# Designing a minibinder for SpoIIID

The target is the sporulation transcriptional regulator SpoIIID from Eubacteriales.

Target sequence: MEKHIHNRVLTICSYILETQATVRQAAGVFGISKSTVHKDLTDRLPSVNKELTCAVKLVLNYNKAECSSRGGKALRQKYIKQEA

Starting binder sequence: MSRREQARKFDQFDHEASRLLERAVREGRISPVEAYALNQFAMLSFVLVRKAKNEGEDAEAVRRSRKRRAYRRFPGSTDLVDELFEMIRRILNQ

Predicted starting complex, target first:
């Protein structure tokens, strides 16, 4: 793994752990695509540090649970409007 | 600041900070393990200061706060902390 990619992967990881940022938010802050952030965390981070990978996974799973809850609310509201 | 310019300035800081710390290790000013930790602290600090600047917040206050935390965490390397945090200020004001 190239040194600059290694540093980016760890810096993104540190940012997410400190701020609980979503992948989308981190992408905006770092000036890179969401897919690059996702690849950095899922494909690259495990080869750098297994403990940090586990920690980031917990934050990402928490963010997914919040997204699913919000998505469920939005869908329910949309469905209610359509029944009228 | 554009996403392309953000990525470019991040890479610029990464390159310059890495060169400084690699030289410091060769000169015996810092251990390889501590240099690695300091580099990661500085990289995150760069991102946080830039975020504050882009959001119209007091970026200098963030920089000074992170610098104070760096002094506490790396008390044997205050000269390197000074150089890195000046580098953050310089690159983000280019």
């Amino acid at each position: 793994m190239e040194k600059h990619i290694h540093n980016r992967v760890l810096t993104i990881c540190s940012y997410i752990l400190e701020t609980q940022a979503t992948v989308r938010q981190a992408a905006g802050v770092f000036g890179i695509s969401k897919s690059t952030v996702h690849k950095d965390l899922t494909d690259r981070l495990p080869s750098v540090n297994k403990e940090l990978t586990c920690a980031v996974k917990l934050v990402l799973n928490y963010n997914k649970a919040e997204c699913s809850s919000r998505g469920g609310k939005a869908l329910r509201q949309k469905y209610i409007k359509q029944e009228a | 600041m554009s996403r392309r310019e953000q990525a470019r300035k991040f890479d610029q800081f990464d390159h310059e900070a890495s060169r400084l710390l690699e030289r410091a290790v060769r000169e015996g000013r810092i251990s390889p393990v501590e240099a690695y930790a300091l580099n990661q602290f500085a990289m995150l600090s760069f991102v946080l200061v830039r975020k504050a600047k882009n959001e119209g917040e007091d970026a200098e206050a963030v920089r000074r706060s992170r610098k104070r935390r760096a002094y506490r965490r790396f008390p044997g390397s205050t000269d390197l902390v000074d150089e890195l945090f000046e580098m953050i200020r310089r690159i983000l004001n280019q």

All structures and outcomes here are computed predictions, with nothing measured in the laboratory.

## Round 1

What happens on changing the starting binder's leucine 44 to glutamine?

Prediction: The variant ranks far lower than the starting design, which remains the baseline, the best design so far. Leu44, on binder helix 2, rests against the target's Ser14 and Tyr15. With glutamine, no reliable binding arrangement emerges, perhaps because a polar amide replaces a nonpolar surface suited to the tyrosine ring.

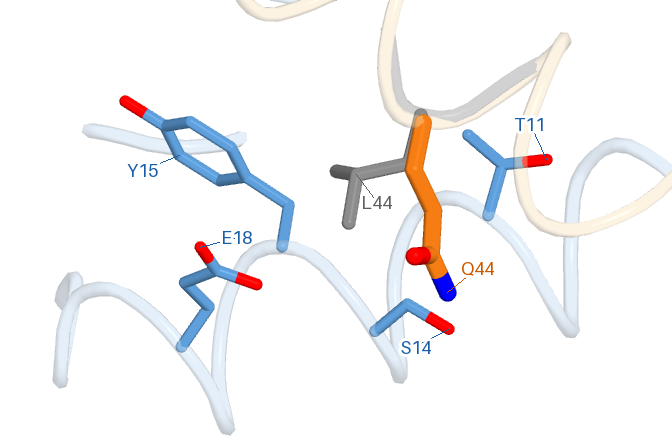
Leucine 44 (gray) to glutamine (orange), overlaid on the earlier pose, with target Thr11, Ser14, Tyr15 and Glu18 in blue. These views use one predicted model apiece and draw its polar contacts as dashes; the description keeps to bonds found in a majority of the models.

## Round 2

How does the binder fare with valine 33 to glutamate, on helix 2?

Prediction: It ranks higher, and Glu33 enters the baseline. Neither side chain touches the target consistently, and binder Tyr36 stops packing against target His6, so the contacts do not explain the gain.

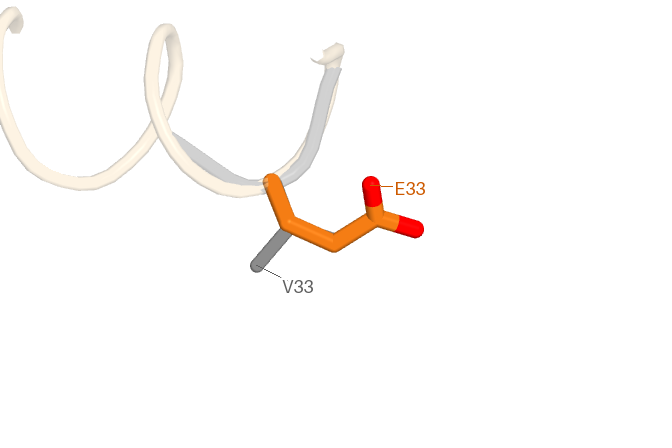
Valine 33 to glutamate, with the old binder overlaid on the new pose and no target residue nearby.

## Round 3

What follows from leucine 48 to valine, farther along binder helix 2?

Prediction: Predicted affinity falls sharply. Leu48 lies against target Tyr15, whereas valine makes no lasting contact. Both are hydrophobic, which suggests that leucine's extra reach matters.

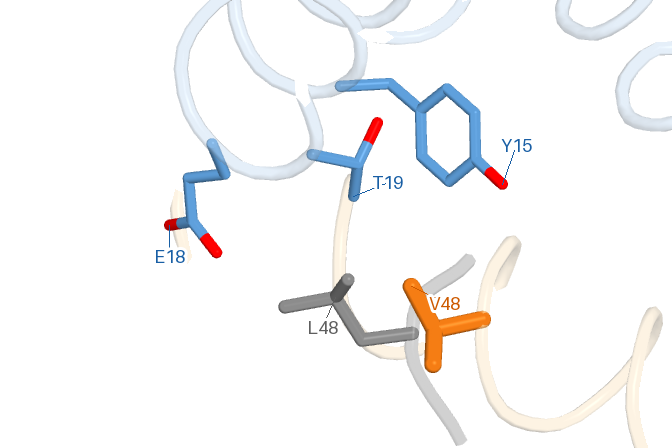
Leucine 48 to valine, with target Tyr15, Glu18 and Thr19.

## Round 4

On binder helix 3, what does arginine 69 to tryptophan do?

Prediction: The calculation strongly disfavors it. Arg69 forms a salt bridge with target Glu18 in the starting design, though it has no stable contact in the current baseline. With tryptophan, the binder's placement becomes uncertain. Lost charge or added bulk could be responsible, but the contacts cannot settle this.

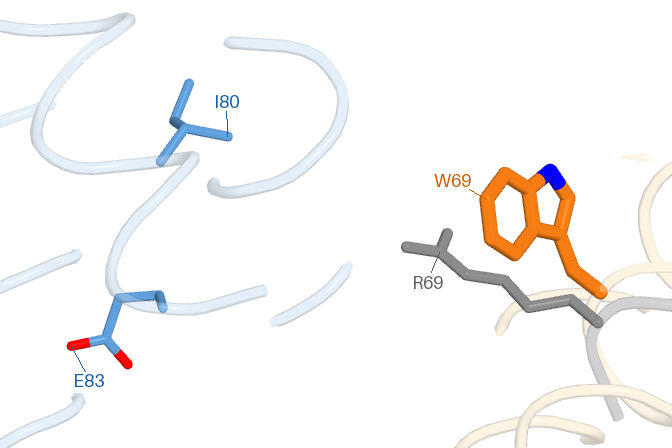
Arginine 69 to tryptophan, with target Ile80 and Glu83.

## Round 5

Where does valine 47 to arginine, on binder helix 2, leave the design?

Prediction: It comes out far behind in the prediction. Val47 nestles against the target's Tyr15 and Phe30, and the arginine variant cannot be placed with confidence. A long, charged side chain probably fits this aromatic patch poorly.

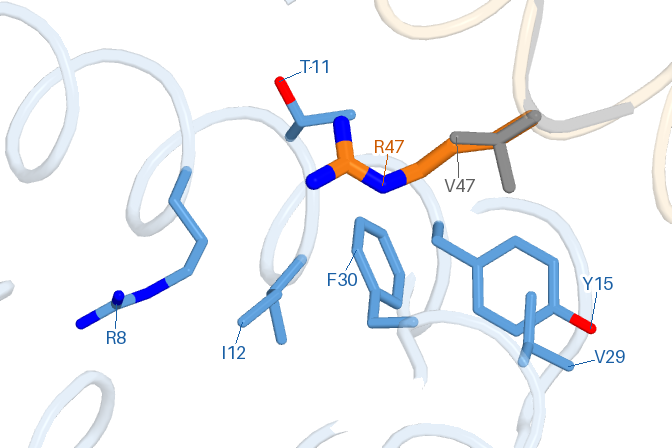
Valine 47 to arginine, overlaid on the earlier pose, with target residues including Arg8, Tyr15 and Phe30.

## Round 6

What is the effect of arginine 73 to methionine, on binder helix 3?

Prediction: The substitution is favored by the calculation and joins the baseline. It removes a positive charge, but neither residue steadily engages the target, leaving the cause unclear.

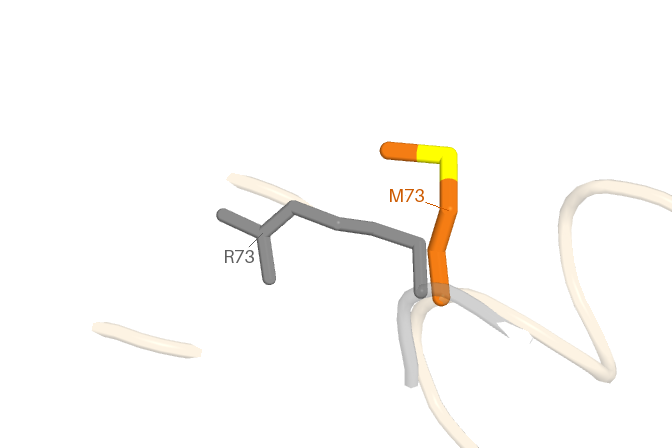
Arginine 73 to methionine, with no target residue close enough to show.

## Round 7

On binder helix 1, what comes of glutamine 6 to serine?

Prediction: The ranking barely moves, and the baseline keeps Gln6. Glutamine hydrogen bonds to the backbone of target Gly28, while the shorter serine has no regular partner. That bond appears dispensable.

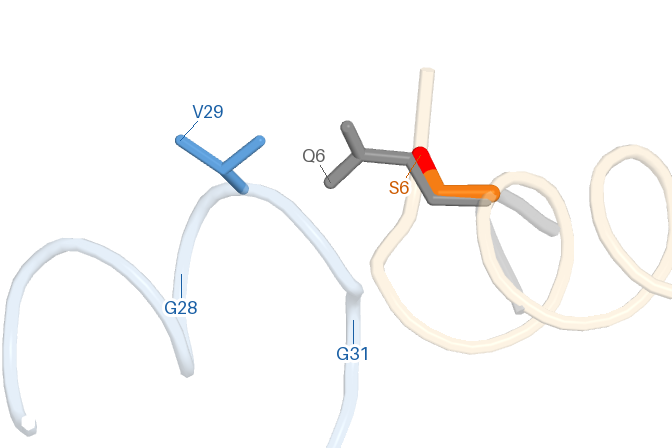
Glutamine 6 to serine, with target Gly28, Val29 and Gly31.

## Round 8

How does the binder respond to leucine 44 to valine?

Prediction: It ranks far lower. Leucine's packing against target Ser14 and Tyr15 gives way to an uncertain complex. Valine is nonpolar but shorter and less suited to helices, so hydrophobicity alone seems insufficient.

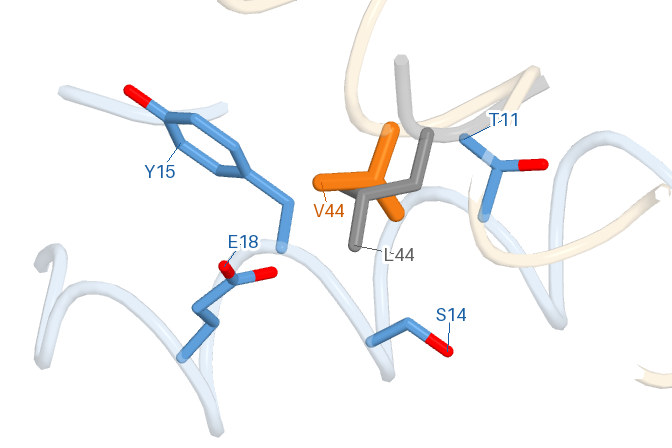
Leucine 44 to valine, with target Thr11, Ser14, Tyr15 and Glu18.

## Round 9

What about glutamate 22 to arginine, on binder helix 1?

Prediction: Predicted affinity falls. Glu22 forms a salt bridge with target Lys3, and arginine instead puts a positive charge beside that lysine. Binder Ser18 gains a hydrogen bond to Lys3, apparently too little to offset trading attraction for repulsion.

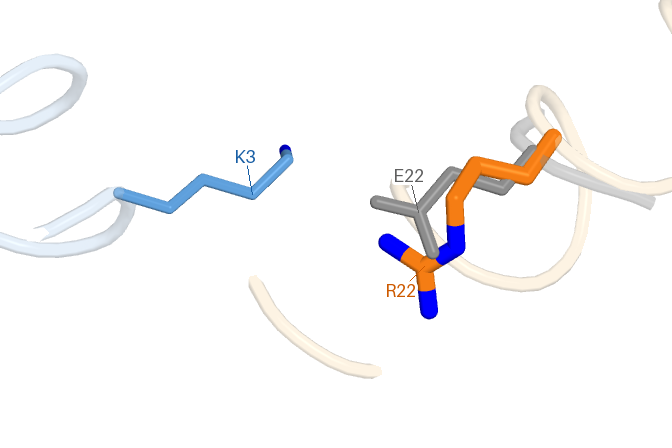
Glutamate 22 to arginine, with target Lys3.

## Round 10

What does leucine 44 to alanine mean for the binder?

Prediction: The variant is heavily disfavored by the calculation, and no dependable pose is found. Alanine suits helices, so the likelier problem is that its methyl group cannot cover target Ser14 and Tyr15 as leucine does.

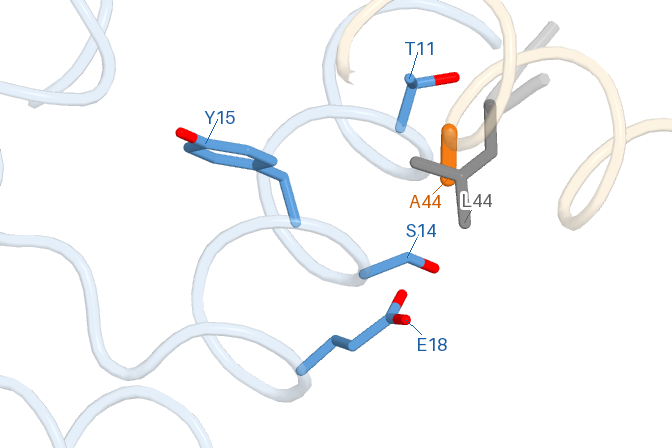
Leucine 44 to alanine, with target Thr11, Ser14, Tyr15 and Glu18.

## Round 11

At the same binder position, how does leucine 44 to lysine compare?

Prediction: It comes out far behind the baseline in the prediction, without a trustworthy placement. Lysine has the length to reach target Ser14 and Tyr15, but it is charged and unbranched. The site seems to require both leucine's shape and its nonpolar character.

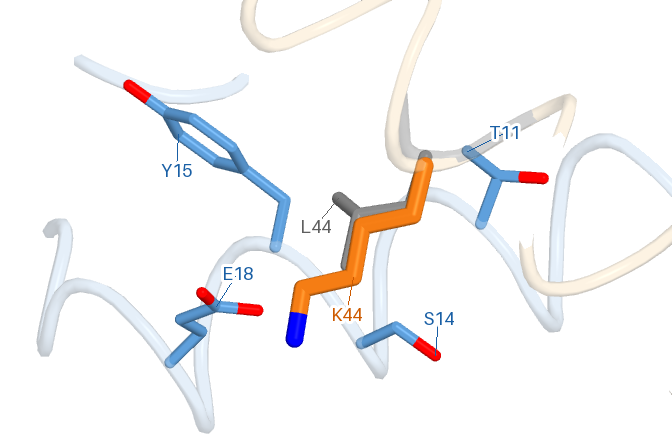
Leucine 44 to lysine, overlaid on the earlier pose, with target Thr11, Ser14, Tyr15 and Glu18.

## Round 12

What happens with alanine 7 to threonine, on binder helix 1?

Prediction: The two rank about level, so Ala7 stays. Alanine only grazes target Phe30 and Gly31, and threonine also brushes Ile32. Elsewhere, binder Ser18 gains a hydrogen bond to target Lys3, while binder Gln6 loses its bond to target Gly28. These shifts may be minor or may cancel.

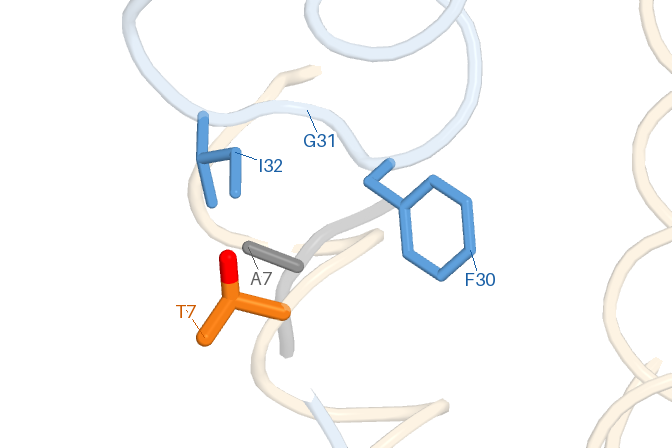
Alanine 7 to threonine, with target Phe30, Gly31 and Ile32.

## Round 13

One turn along that helix, how does phenylalanine 10 to leucine fare?

Prediction: Predicted affinity falls steeply. The Phe10 ring presses against target Arg8, Thr11 and Phe30, whereas leucine only skims Phe30. Binder Arg3 gains packing against target Ile32, and binder Gln6 loses its bond to target Gly28. Since that bond looks dispensable in round 7, the missing ring is the likelier cause.

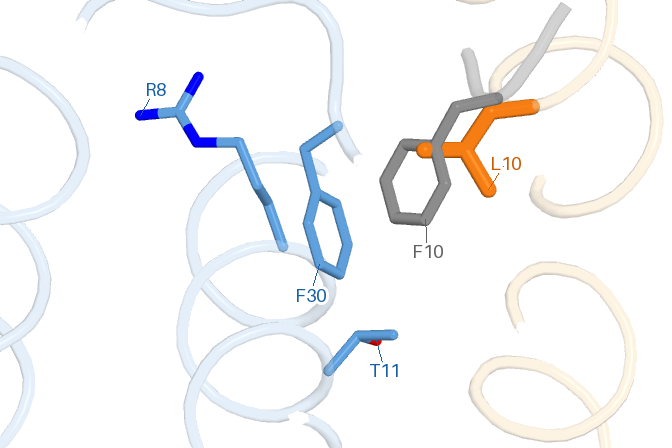
Phenylalanine 10 to leucine, with target Arg8, Thr11 and Phe30.

## Round 14

What results from aspartate 14 to leucine, also on binder helix 1?

Prediction: The design ranks far lower. Asp14 sits against target Asn7 and hydrogen bonds to it, while the leucine variant has no convincing pose. Leucine's side chain cannot accept a hydrogen bond, which may leave the asparagine poorly partnered.

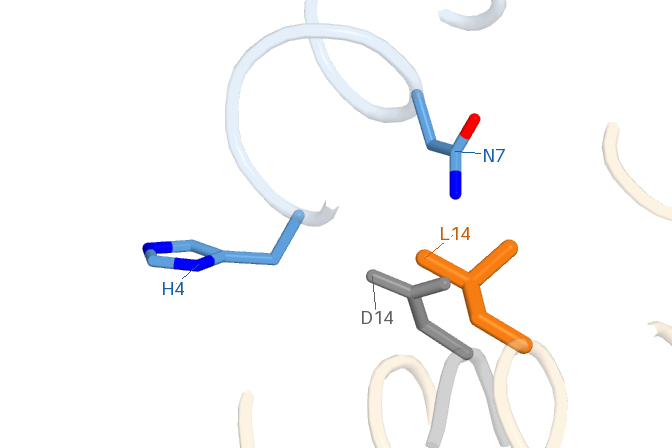
Aspartate 14 to leucine, with target His4 and Asn7.

## Round 15

How does the binder do with glutamine 6 to arginine?

Prediction: Predicted affinity rises, and Arg6 becomes part of the baseline. Like glutamine, arginine hydrogen bonds to the backbone of target Gly28. Its longer, positively charged side chain may suit a backbone carbonyl better, though the unchanged contact does not establish why.

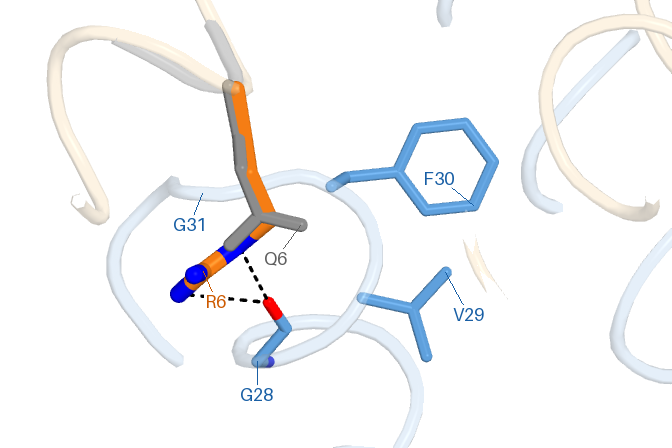
Glutamine 6 to arginine, with target Gly28, Val29, Phe30 and Gly31.

## Round 16

In this updated binder, what does leucine 44 to glutamine do?

Prediction: The calculation strongly disfavors it, as in round 1. Leu44 now lies against target Glu18 as well as Ser14 and Tyr15, and glutamine again leaves the complex uncertain. The accumulated substitutions apparently cannot make up for that packing.

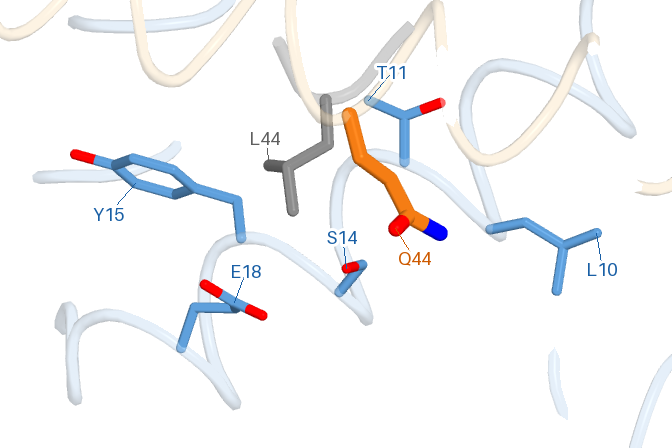
Leucine 44 to glutamine, with target Leu10, Thr11, Ser14, Tyr15 and Glu18.

## Round 17

Near the start of binder helix 1, what follows from arginine 3 to methionine?

Prediction: Predicted affinity holds about steady, and Arg3 is retained. Both residues lean on target Gly31 and Ile32, suggesting that a long side chain serves here with or without a charge.

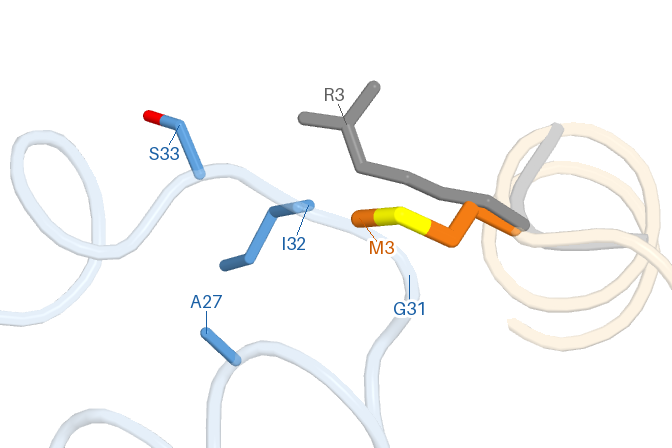
Arginine 3 to methionine, with target Ala27, Gly31, Ile32 and Ser33.

## Round 18

Where does arginine 6 to isoleucine put the binder?

Prediction: It ranks roughly even with the baseline, which keeps Arg6. Isoleucine trades the hydrogen bond to target Gly28 for packing against target Phe30 and Gly31, while binder Gln40 loses its hydrogen bond to target Asn7. The new nonpolar contact may compensate for these losses.

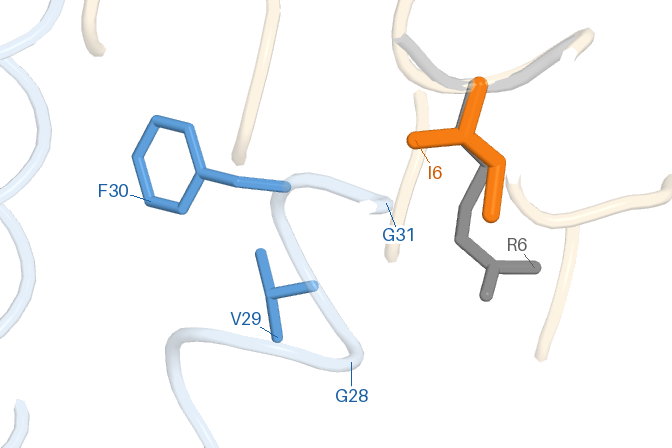
Arginine 6 to isoleucine, with target Gly28, Val29, Phe30 and Gly31.

## Round 19

In a binder loop, what is the effect of glycine 56 to aspartate?

Prediction: The calculation shows no clear preference, so Gly56 remains. Neither residue keeps contact with the target, which may be why the added charge matters little.

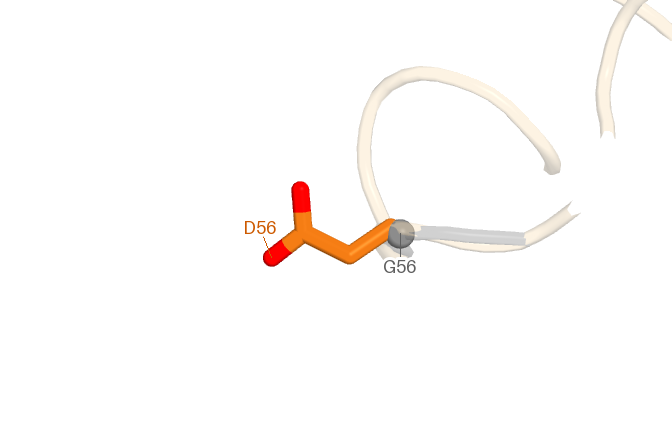
Glycine 56 to aspartate, with no target residue nearby.

## The resulting design

The best design carries valine 33 to glutamate, arginine 73 to methionine and glutamine 6 to arginine. It ranks far higher than the start, and its interface is confidently predicted.

Final binder sequence: MSRRERARKFDQFDHEASRLLERAVREGRISPEEAYALNQFAMLSFVLVRKAKNEGEDAEAVRRSRKRRAYRMFPGSTDLVDELFEMIRRILNQ

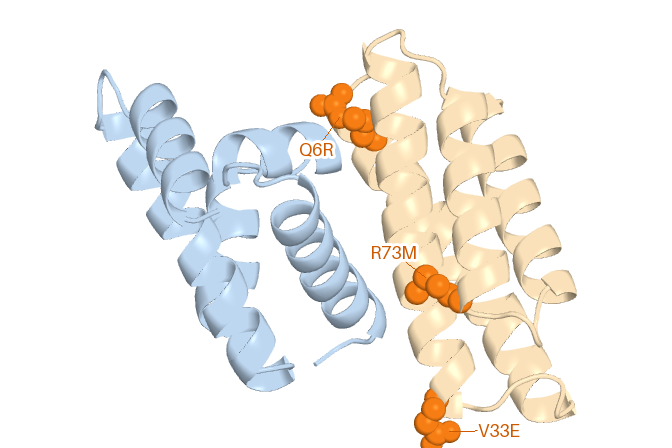
The final complex, with the target pale blue, the binder pale orange and the substituted side chains as orange spheres.

## What SpoIIID wants from a binder

The predictions favor a closely fitted nonpolar core over the target's Thr11, Ser14, Tyr15 and Phe30. On the binder, that means an aromatic ring at position 10, leucines at 44 and 48, and a compact valine at 47. Around this core, they favor polar partners: binder Asp14 for target Asn7, and binder Glu22 for target Lys3. Binder Arg69, which pairs with target Glu18 in the final model, is much preferred to tryptophan.

Binder positions 3, 6, 7 and 56 tolerate the substitutions tried, with arginine ahead of glutamine at 6. The binder's Glu33 and Met73 are favored without steady target contact.

The changes to avoid, according to the predictions, are smaller side chains at binder positions 10, 44 and 48, polar or charged ones in the core, a nonpolar residue facing target Asn7, and a positive charge beside target Lys3.